Interviewer: What is the target, and where does the binder sit on it?

Designer: The target is Gp62. The binder, a nanobody, is modelled against a site made of helical surface, the target's N-terminal loop and other nearby loops. Nothing is measured in a lab: the structures are computed, and each effect is judged by how a prediction model rates the interface.

Interviewer: The target sequence is: MVYRSRMNTPSQLSPFETLCLAVSLCDSQADFARRVGVSPQAASNWIKRDRRAPIEACPFVERAVDDPRVVCETLRPDYQGWVVLRQLMLRGDESLREQKELAG

The starting nanobody is: ELQLVESGGGLVQAGGSLTVSCAASGSNSGILAMGWSRQAPGKERELVAEIIIIGFTDYADTVKGRFTISRDNAKNTLYLQMNSLKPEDTAMYYCAAMKSLARVALYNYYWGQGTQVTVSG

Modelled complex:
């Protein structure tokens, strides 16, 4: 018995849902914390209390899980500075990742 | 395509217990959350319980302490254990799943066709 298999228009993941996805891509919440470089308590606070990653952690989360759905812009779409940070990262990266320009 | 099939509904006396189940089949990767909603005749559908892939659960105030949601990842099956049932719990119970798209931060919501729970009093 199947009610419905798909909606016509997909919806955006929230910061919390994106954070949960990031954790699910790791072996455990402890593994997530280790990969990102934070204490287990910090990771727990992000999930249970804050319901989002802090802005300063987003680049480390993005690098740690390496998934096109988990990027700074989806972890914290409310932060307006990703465009500037992406520009600075491009100038500092000799191999350049030109196509990672921020939506905005 | 992800498919959800509910089972385990039926008639139960007030004060009794019942477990409803939801089997997930087809394309199961990317499920971030699953949950139960219910709809009584003449009322709007309401969220009853939800479980997030990383283990967190949440409940409607009207069922807290009486209902327990759980998921068996090996069987891809979601459960709702309902205890201390009341006539006002009578409703069609629907399973739902929130599934992320594979390569973009978007999701679709999927529903089963429901299982009837009737509590006589």
């Amino acid at each position: 018995m199947v009610y419905r298999s798909r909606m016509n228009t997909p919806s955006q993941l929230s910061p919390f849902e994106t954070l949960c996805l990031a954790v699910s891509l790791c072996d455990s919440q402890a593994d997530f914390a280790r990969r990102v470089g934070v204490s287990p308590q910090a990771a727990s606070n992000w999930i249970k209390r804050d319901r989002r990653a802090p802005i300063e952690a987003c680049p480390f989360v993005e690098r740690a899980v390496d998934d096109p759905r988990v990027v700074c812009e989806t972890l914290r779409p409310d932060y307006q500075g990703w465009v500037v940070l992406r520009q600075l990262m491009l100038r500092g990266d000799e191999s350049l990742r030109e196509q990672k320009e921020l939506a905005g | 395509e992800l498919q959800l099939v509910e089972s385990g509904g039926g008639l139960v006396q007030a004060g009794g217990s019942l477990t409803v189940s939801c089997a997930a089949s087809g394309s199961n990767s990317g499920i971030l959350a699953m949950g139960w909603s219910r709809q009584a005749p003449g009322k709007e559908r309401e969220l009853v319980a939800e479980i997030i892939i990383i283990g967190f659960t949440d409940y409607a105030d009207t069922v807290k302490g009486r209902f327990t949601i759980s998921r068996d990842n090996a069987k891809n099956t979601l459960y709702l254990q309902m205890n201390s049932l009341k006539p006002e719990d009578t409703a069609m119970y629907y399973c739902a799943a929130m599934k992320s798209l594979a390569r973009v931060a978007l999701y679709n919501y999927y529903w089963g066709q429901g299982t009837q729970v009737t509590v006589s009093g």

How are the mutants compared?

Designer: Each is built on the best design so far, called the reference, and ranked against it. All mutations are in the binder, and numbering runs sequentially along each chain, with no antibody scheme.

Interviewer: What does p.Ile52Val do in CDR2?

Designer: Predicted affinity falls. Ile52 rests against the target's Cys20, and valine is one carbon smaller, so it may fill that space less well. The mutant has no reliable pose to confirm this.

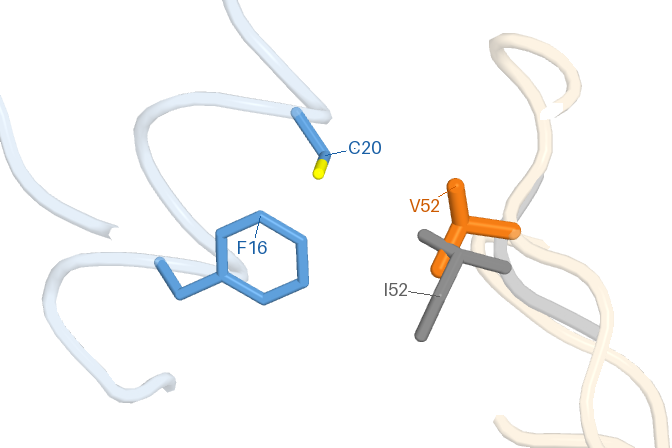
The p.Ile52Val site beside target Phe16 and Cys20, with the old side chain gray, the new one orange and target residues blue. Throughout, dashed lines are the polar contacts of just the one model drawn; some don't hold up in repeat predictions, and the text doesn't count them.

Interviewer: And p.Leu106Asp with p.Tyr107Phe, in CDR3?

Designer: That mutant ranks far worse. Leu106 lies along target Pro10, Ser11 and Gln12, while Tyr107 contacts Ser11 through Leu13 and pairs backbones with Ser11. The new contacts are uncertain. A charge replacing leucine could disturb this close fit, but the two effects cannot be separated.

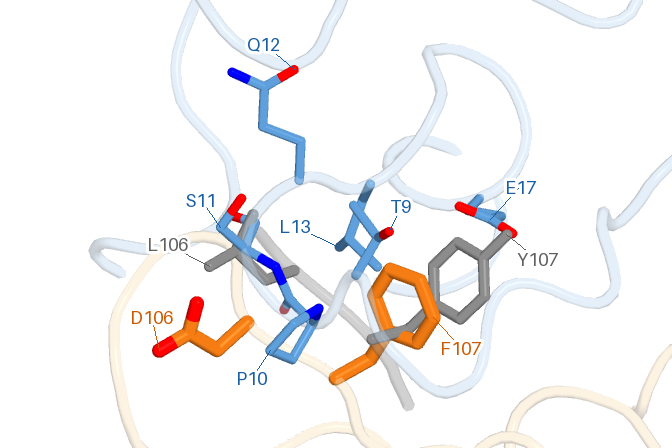
Mutations p.Leu106Asp and p.Tyr107Phe, with target Thr9 through Leu13 and Glu17.

Interviewer: What about p.Ala102Tyr, in the same loop?

Designer: The modelled interface deteriorates sharply. Ala102 hydrogen-bonds through its backbone to target Arg69. The mutant cannot be placed with confidence, and my inference is that a large ring does not fit this part of the loop.

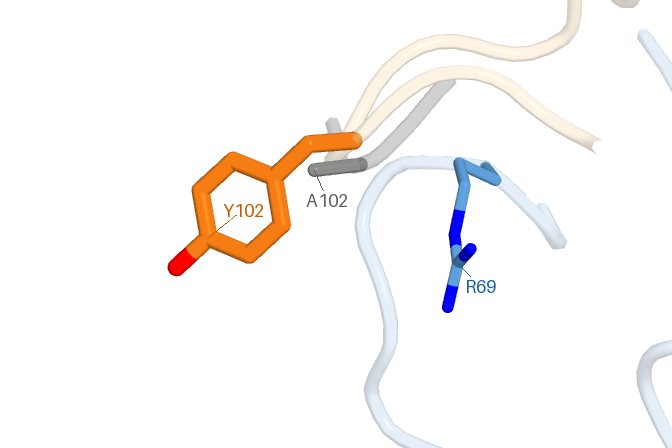
Mutation p.Ala102Tyr beside target Arg69.

Interviewer: How do p.Phe56Trp in CDR2 and p.Leu101Trp in CDR3 fare together?

Designer: This is expected to be a much weaker binder. Phe56 leans on target Ile47 and Lys48, while Leu101 touches Pro10 and makes a backbone hydrogen bond to Arg69. Either tryptophan might be too bulky, but no dependable pose emerges.

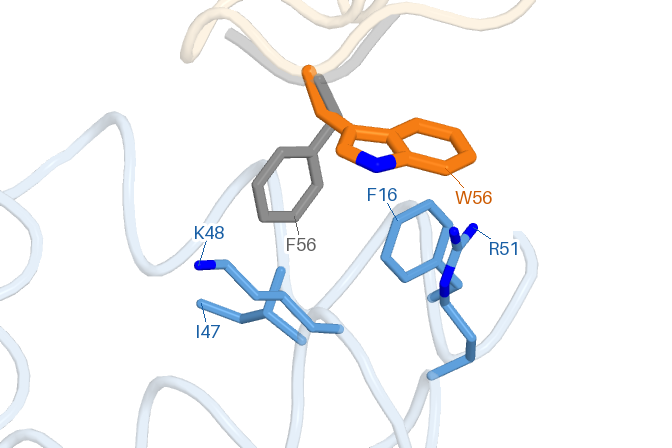
Mutation p.Phe56Trp laid onto the earlier design's pose, with target Phe16, Ile47, Lys48 and Arg51.

Interviewer: What happens with p.Ser100Val in CDR3?

Designer: Predicted affinity rises greatly, and this mutant becomes the reference. Ser100 hydrogen-bonds to target Arg69, whereas Val100 packs against Leu13. Covering that hydrophobic side chain seems worth more than the polar bond. Elsewhere, binder Leu32 trades target Leu13 for Glu17 and Cys20, and binder Ala105 gains a backbone hydrogen bond to Gln12.

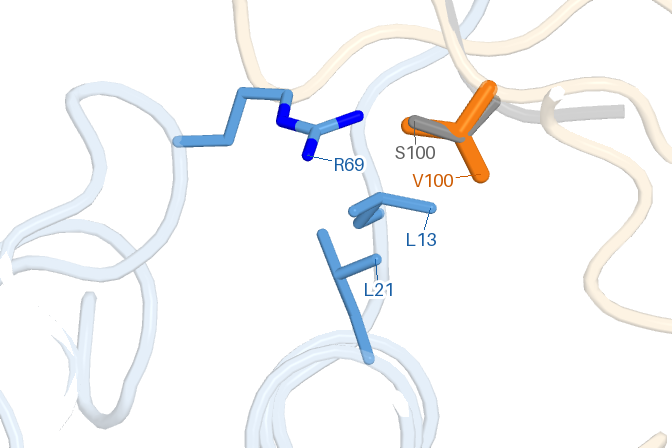
Mutation p.Ser100Val among target Leu13, Leu21 and Arg69.

Interviewer: And p.Glu50Ala with p.Phe56Tyr, both in CDR2?

Designer: The pair ranks far worse. Glu50 has no steady target contact in the reference, and Phe56 lies against target Ile47 and Lys48. The added hydroxyl may be poorly accommodated, or Glu50 may support the binder's own shape. With two changes and an uncertain pose, the cause stays open.

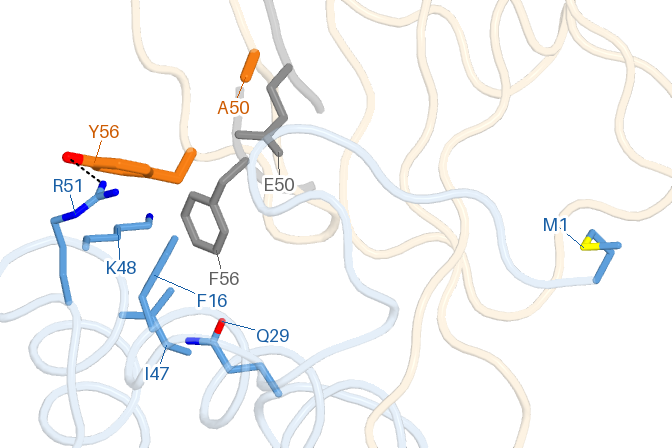
Mutations p.Glu50Ala and p.Phe56Tyr, with target residues including Phe16, Ile47, Lys48 and Arg51.

Interviewer: What does p.Ala105Leu do in CDR3?

Designer: Predicted affinity decreases steeply. Ala105 nestles among target Leu13, Arg69 and Thr74, with its backbone hydrogen-bonded to Gln12 and Leu13. The mutant's placement is unreliable, but leucine probably needs more room than this niche offers.

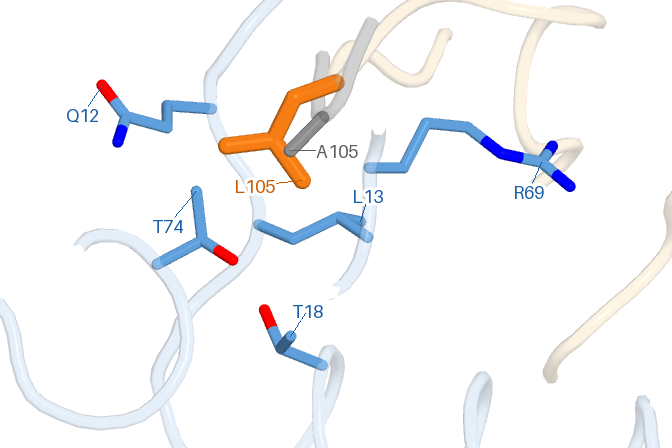
Mutation p.Ala105Leu with target Gln12, Leu13, Thr18, Arg69 and Thr74.

Interviewer: How about p.Met98His, near the start of CDR3?

Designer: It ranks worse. Met98 packs against target Glu17, and His98 hydrogen-bonds to that residue instead. The new bond apparently does not repay the lost packing, perhaps because a rigid ring adapts less well than a flexible chain.

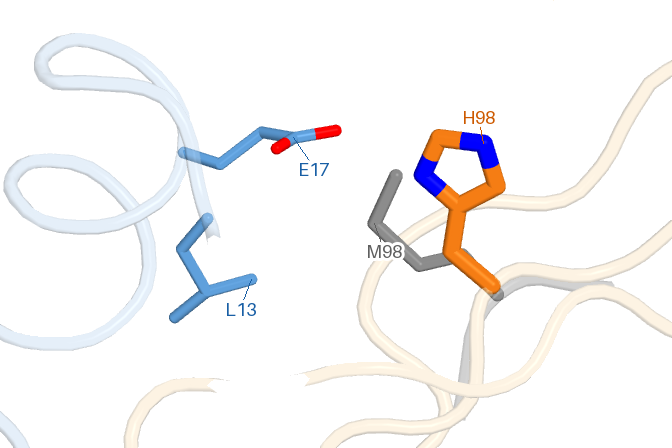
Mutation p.Met98His beside target Leu13 and Glu17.

Interviewer: And p.Ala105Trp?

Designer: A much weaker binder is expected, with no trustworthy pose. As with leucine, a larger side chain replaces the methyl group tucked against target Leu13, Arg69 and Thr74. Both results suggest that the backbones can pair only if this residue is small.

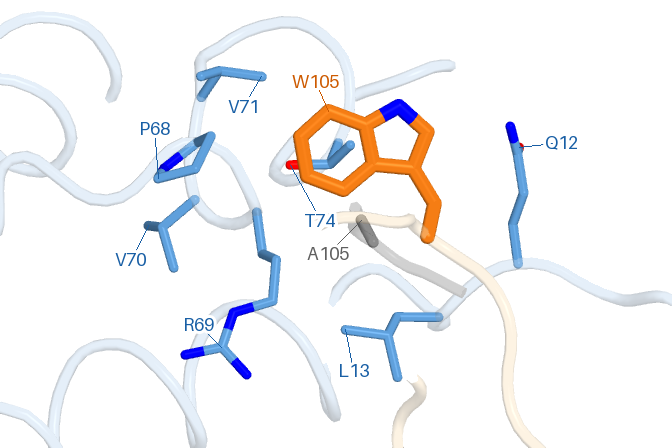
Mutation p.Ala105Trp with target Gln12, Leu13, Pro68 through Val71, and Thr74.

Interviewer: What comes of p.Ile52Met with p.Phe56Val in CDR2?

Designer: The modelled interface improves, and both mutations enter the reference. Ile52 touches target Phe16 and Cys20, and the longer Met52 keeps both while reaching Glu17. Val56 only grazes Phe16 and Ile47, where Phe56 rests on Ile47 and Lys48. The gain could reflect methionine's reach, relief from the ring's bulk, or both.

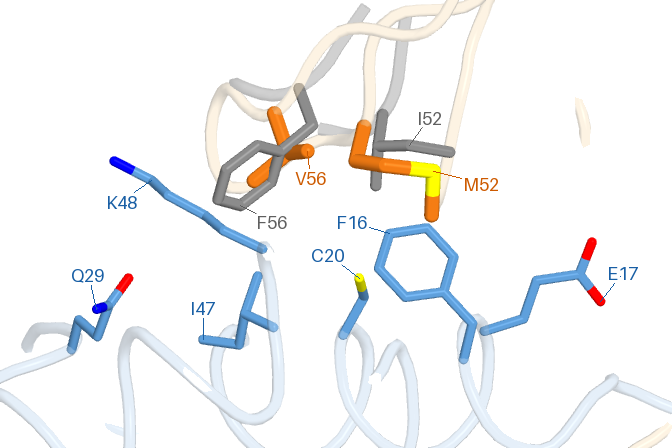
Mutations p.Ile52Met and p.Phe56Val, with target residues including Phe16, Glu17, Cys20, Ile47 and Lys48.

Interviewer: In CDR1, what does p.Leu32Tyr do?

Designer: Predicted affinity falls a long way. Leu32 fits against Glu17, Cys20 and Leu21 on a target helix. Tyrosine may be too large to lie there, although the prediction is too uncertain to show its contacts.

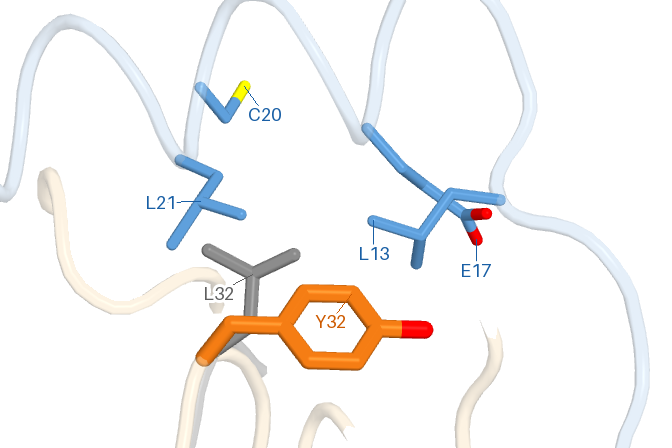
Mutation p.Leu32Tyr with target Leu13, Glu17, Cys20 and Leu21.

Interviewer: What about p.Arg103Asp in CDR3?

Designer: The ranking is about the same, so the reference stays. Arg103 contacts target Pro68, while Asp103 just brushes Pro68 and Arg69, and binder Val56 settles against Phe16. Tolerance of a charge reversal suggests that side chain 103 contributes little.

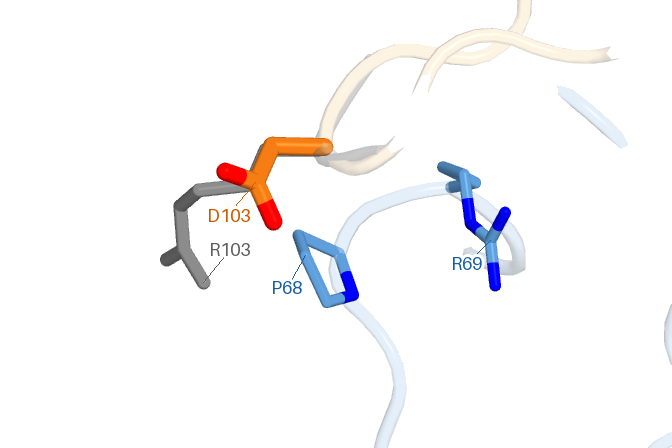
Mutation p.Arg103Asp beside target Pro68 and Arg69.

Interviewer: And p.Ile54Asn in CDR2, combined with p.Arg103Gly?

Designer: The modelled interface deteriorates badly, leaving no convincing pose. Ile54 covers target Cys20, Val23, Ser24 and Ile47, a largely hydrophobic patch that should suit polar asparagine poorly. That seems likelier to matter than Arg103's contact with target Pro68, but glycine could also loosen CDR3.

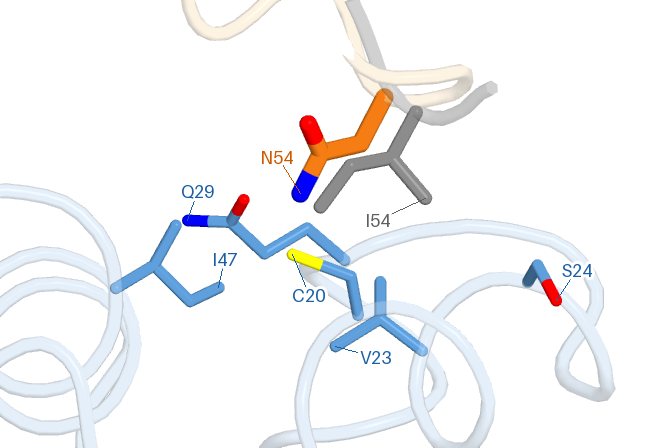
Mutation p.Ile54Asn with target Cys20, Val23, Ser24, Gln29 and Ile47.

Interviewer: How does p.Met98Lys fare?

Designer: It is expected to be a stronger binder and becomes the reference. Lys98 keeps methionine's packing against target Glu17 and adds a salt bridge to it. Histidine offers a polar bond without that packing, so the advantage plausibly comes from combining a long, flexible chain with a positive tip.

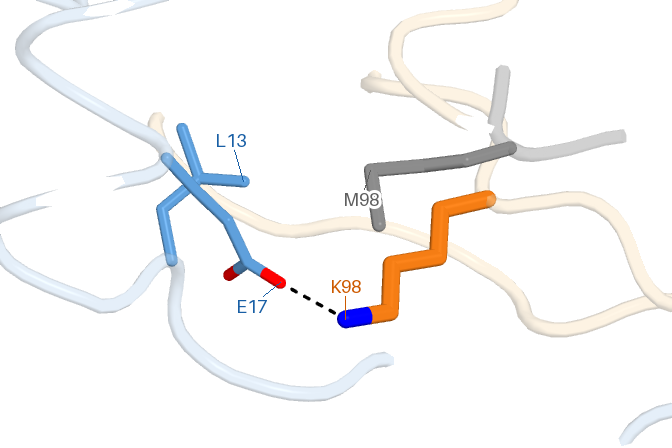
Mutation p.Met98Lys beside target Leu13 and Glu17.

Interviewer: What of p.Arg103Gln with p.Tyr110Phe, both in CDR3?

Designer: Predicted affinity is essentially unchanged, and neither is kept. Arginine and glutamine alike only skim target Pro68 and Arg69. Tyr110 rests on target Ser5, whereas Phe110 lightly touches Arg4 and Arg6. Binder Ala102 also loses its backbone bond to Arg69, with no evident net cost.

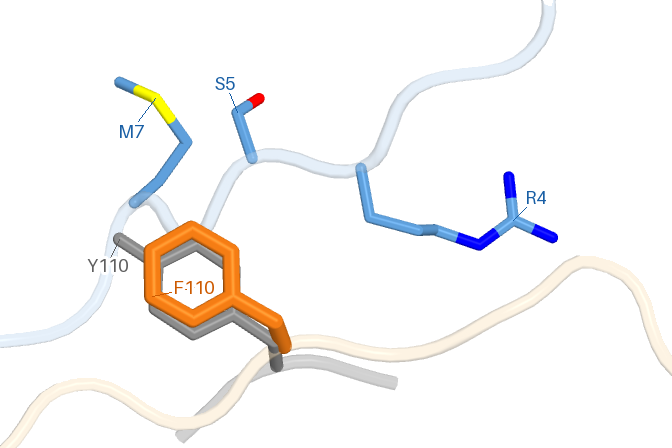
Mutation p.Tyr110Phe with target Arg4, Ser5 and Met7.

Interviewer: And p.Leu32Asp with p.Tyr110Glu?

Designer: That mutant ranks far worse. Leu32's packing against target Glu17, Cys20 and Leu21 dwindles to glancing contacts with those residues and Leu13. Glu110 loses tyrosine's contact with target Ser5 and finds no steady replacement. Aspartate near hydrophobic residues and the negative Glu17 is a plausible cause, though either mutation may contribute.

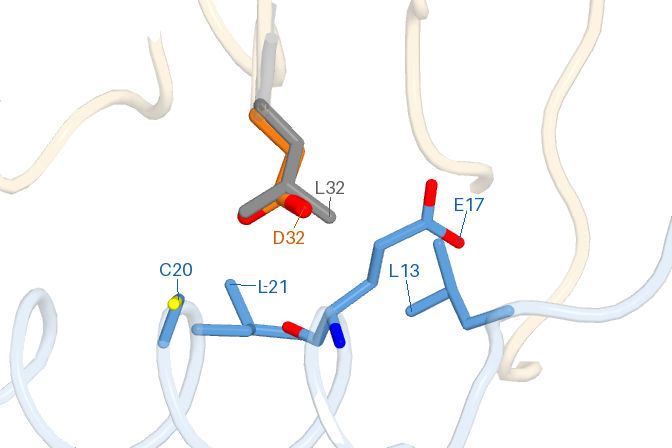
Mutation p.Leu32Asp with target Leu13, Glu17, Cys20 and Leu21.

Interviewer: What does p.Tyr107Ile do?

Designer: It ranks about level with the reference and is not carried forward. Ile107 keeps the backbone bond to target Ser11, but packs against Leu13 and Glu17 instead of Ser11 through Leu13. Binder Val56 and Val100 gain packing on Ile47 and Leu21 respectively, while Lys98 and Leu106 lose theirs on Glu17 and Ser11. These shifts may cancel out.

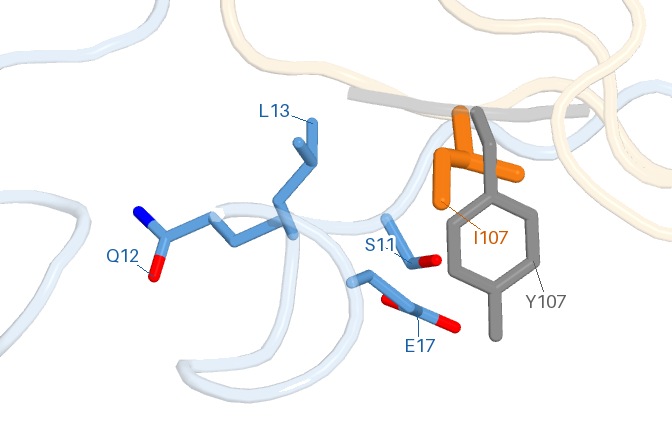
Mutation p.Tyr107Ile with target Ser11, Gln12, Leu13 and Glu17.

Interviewer: Which design ranks best overall?

Designer: The one carrying p.Ile52Met, p.Phe56Val, p.Met98Lys and p.Ser100Val. It ranks far better than the start, and its interface is predicted with confidence.

Its sequence is: ELQLVESGGGLVQAGGSLTVSCAASGSNSGILAMGWSRQAPGKERELVAEIMIIGVTDYADTVKGRFTISRDNAKNTLYLQMNSLKPEDTAMYYCAAKKVLARVALYNYYWGQGTQVTVSG

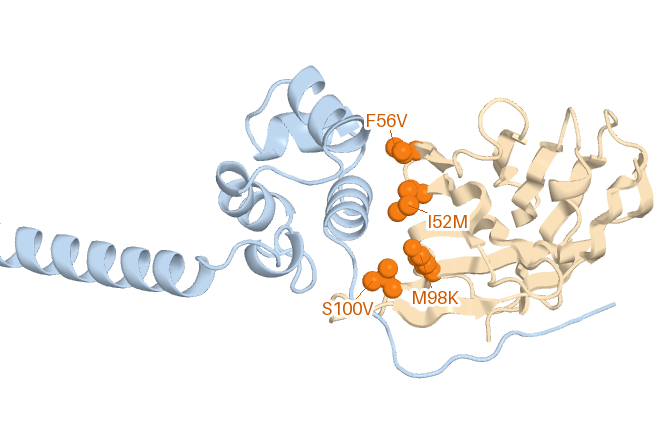
The whole final complex, with the target pale blue, the binder pale orange and side chains that differ from the start as orange spheres.

Interviewer: So what does this target want from a binder?

Designer: The predictions favor aliphatic side chains over the helical surface around target Cys20, supplied here by binder Leu32, Met52 and Ile54. Methionine's advantage is seen only together with Val56. They also favor hydrophobic valine at binder position 100, against target Leu13, and lysine at 98, pairing with target Glu17. Binder Asp58 forms a salt bridge with target Arg51, though no mutant tests it.

Along the target's loops, they favor a closely fitted CDR3, with small alanines at 102 and 105, leucines at 101 and 106 against target Pro10, and the backbones of 105 and 107 paired with target Leu13 and Ser11. There is more freedom at binder position 103, while 107 accepts isoleucine and 110 appears to accept phenylalanine.

The predictions argue against bulky residues at binder positions 102 and 105, tyrosine at 32, valine at 52 and histidine at 98. Acidic residues at 32, 106 or 110, asparagine at 54 and larger aromatics at 56 or 101 also look unfavorable, although that evidence comes only from paired mutations.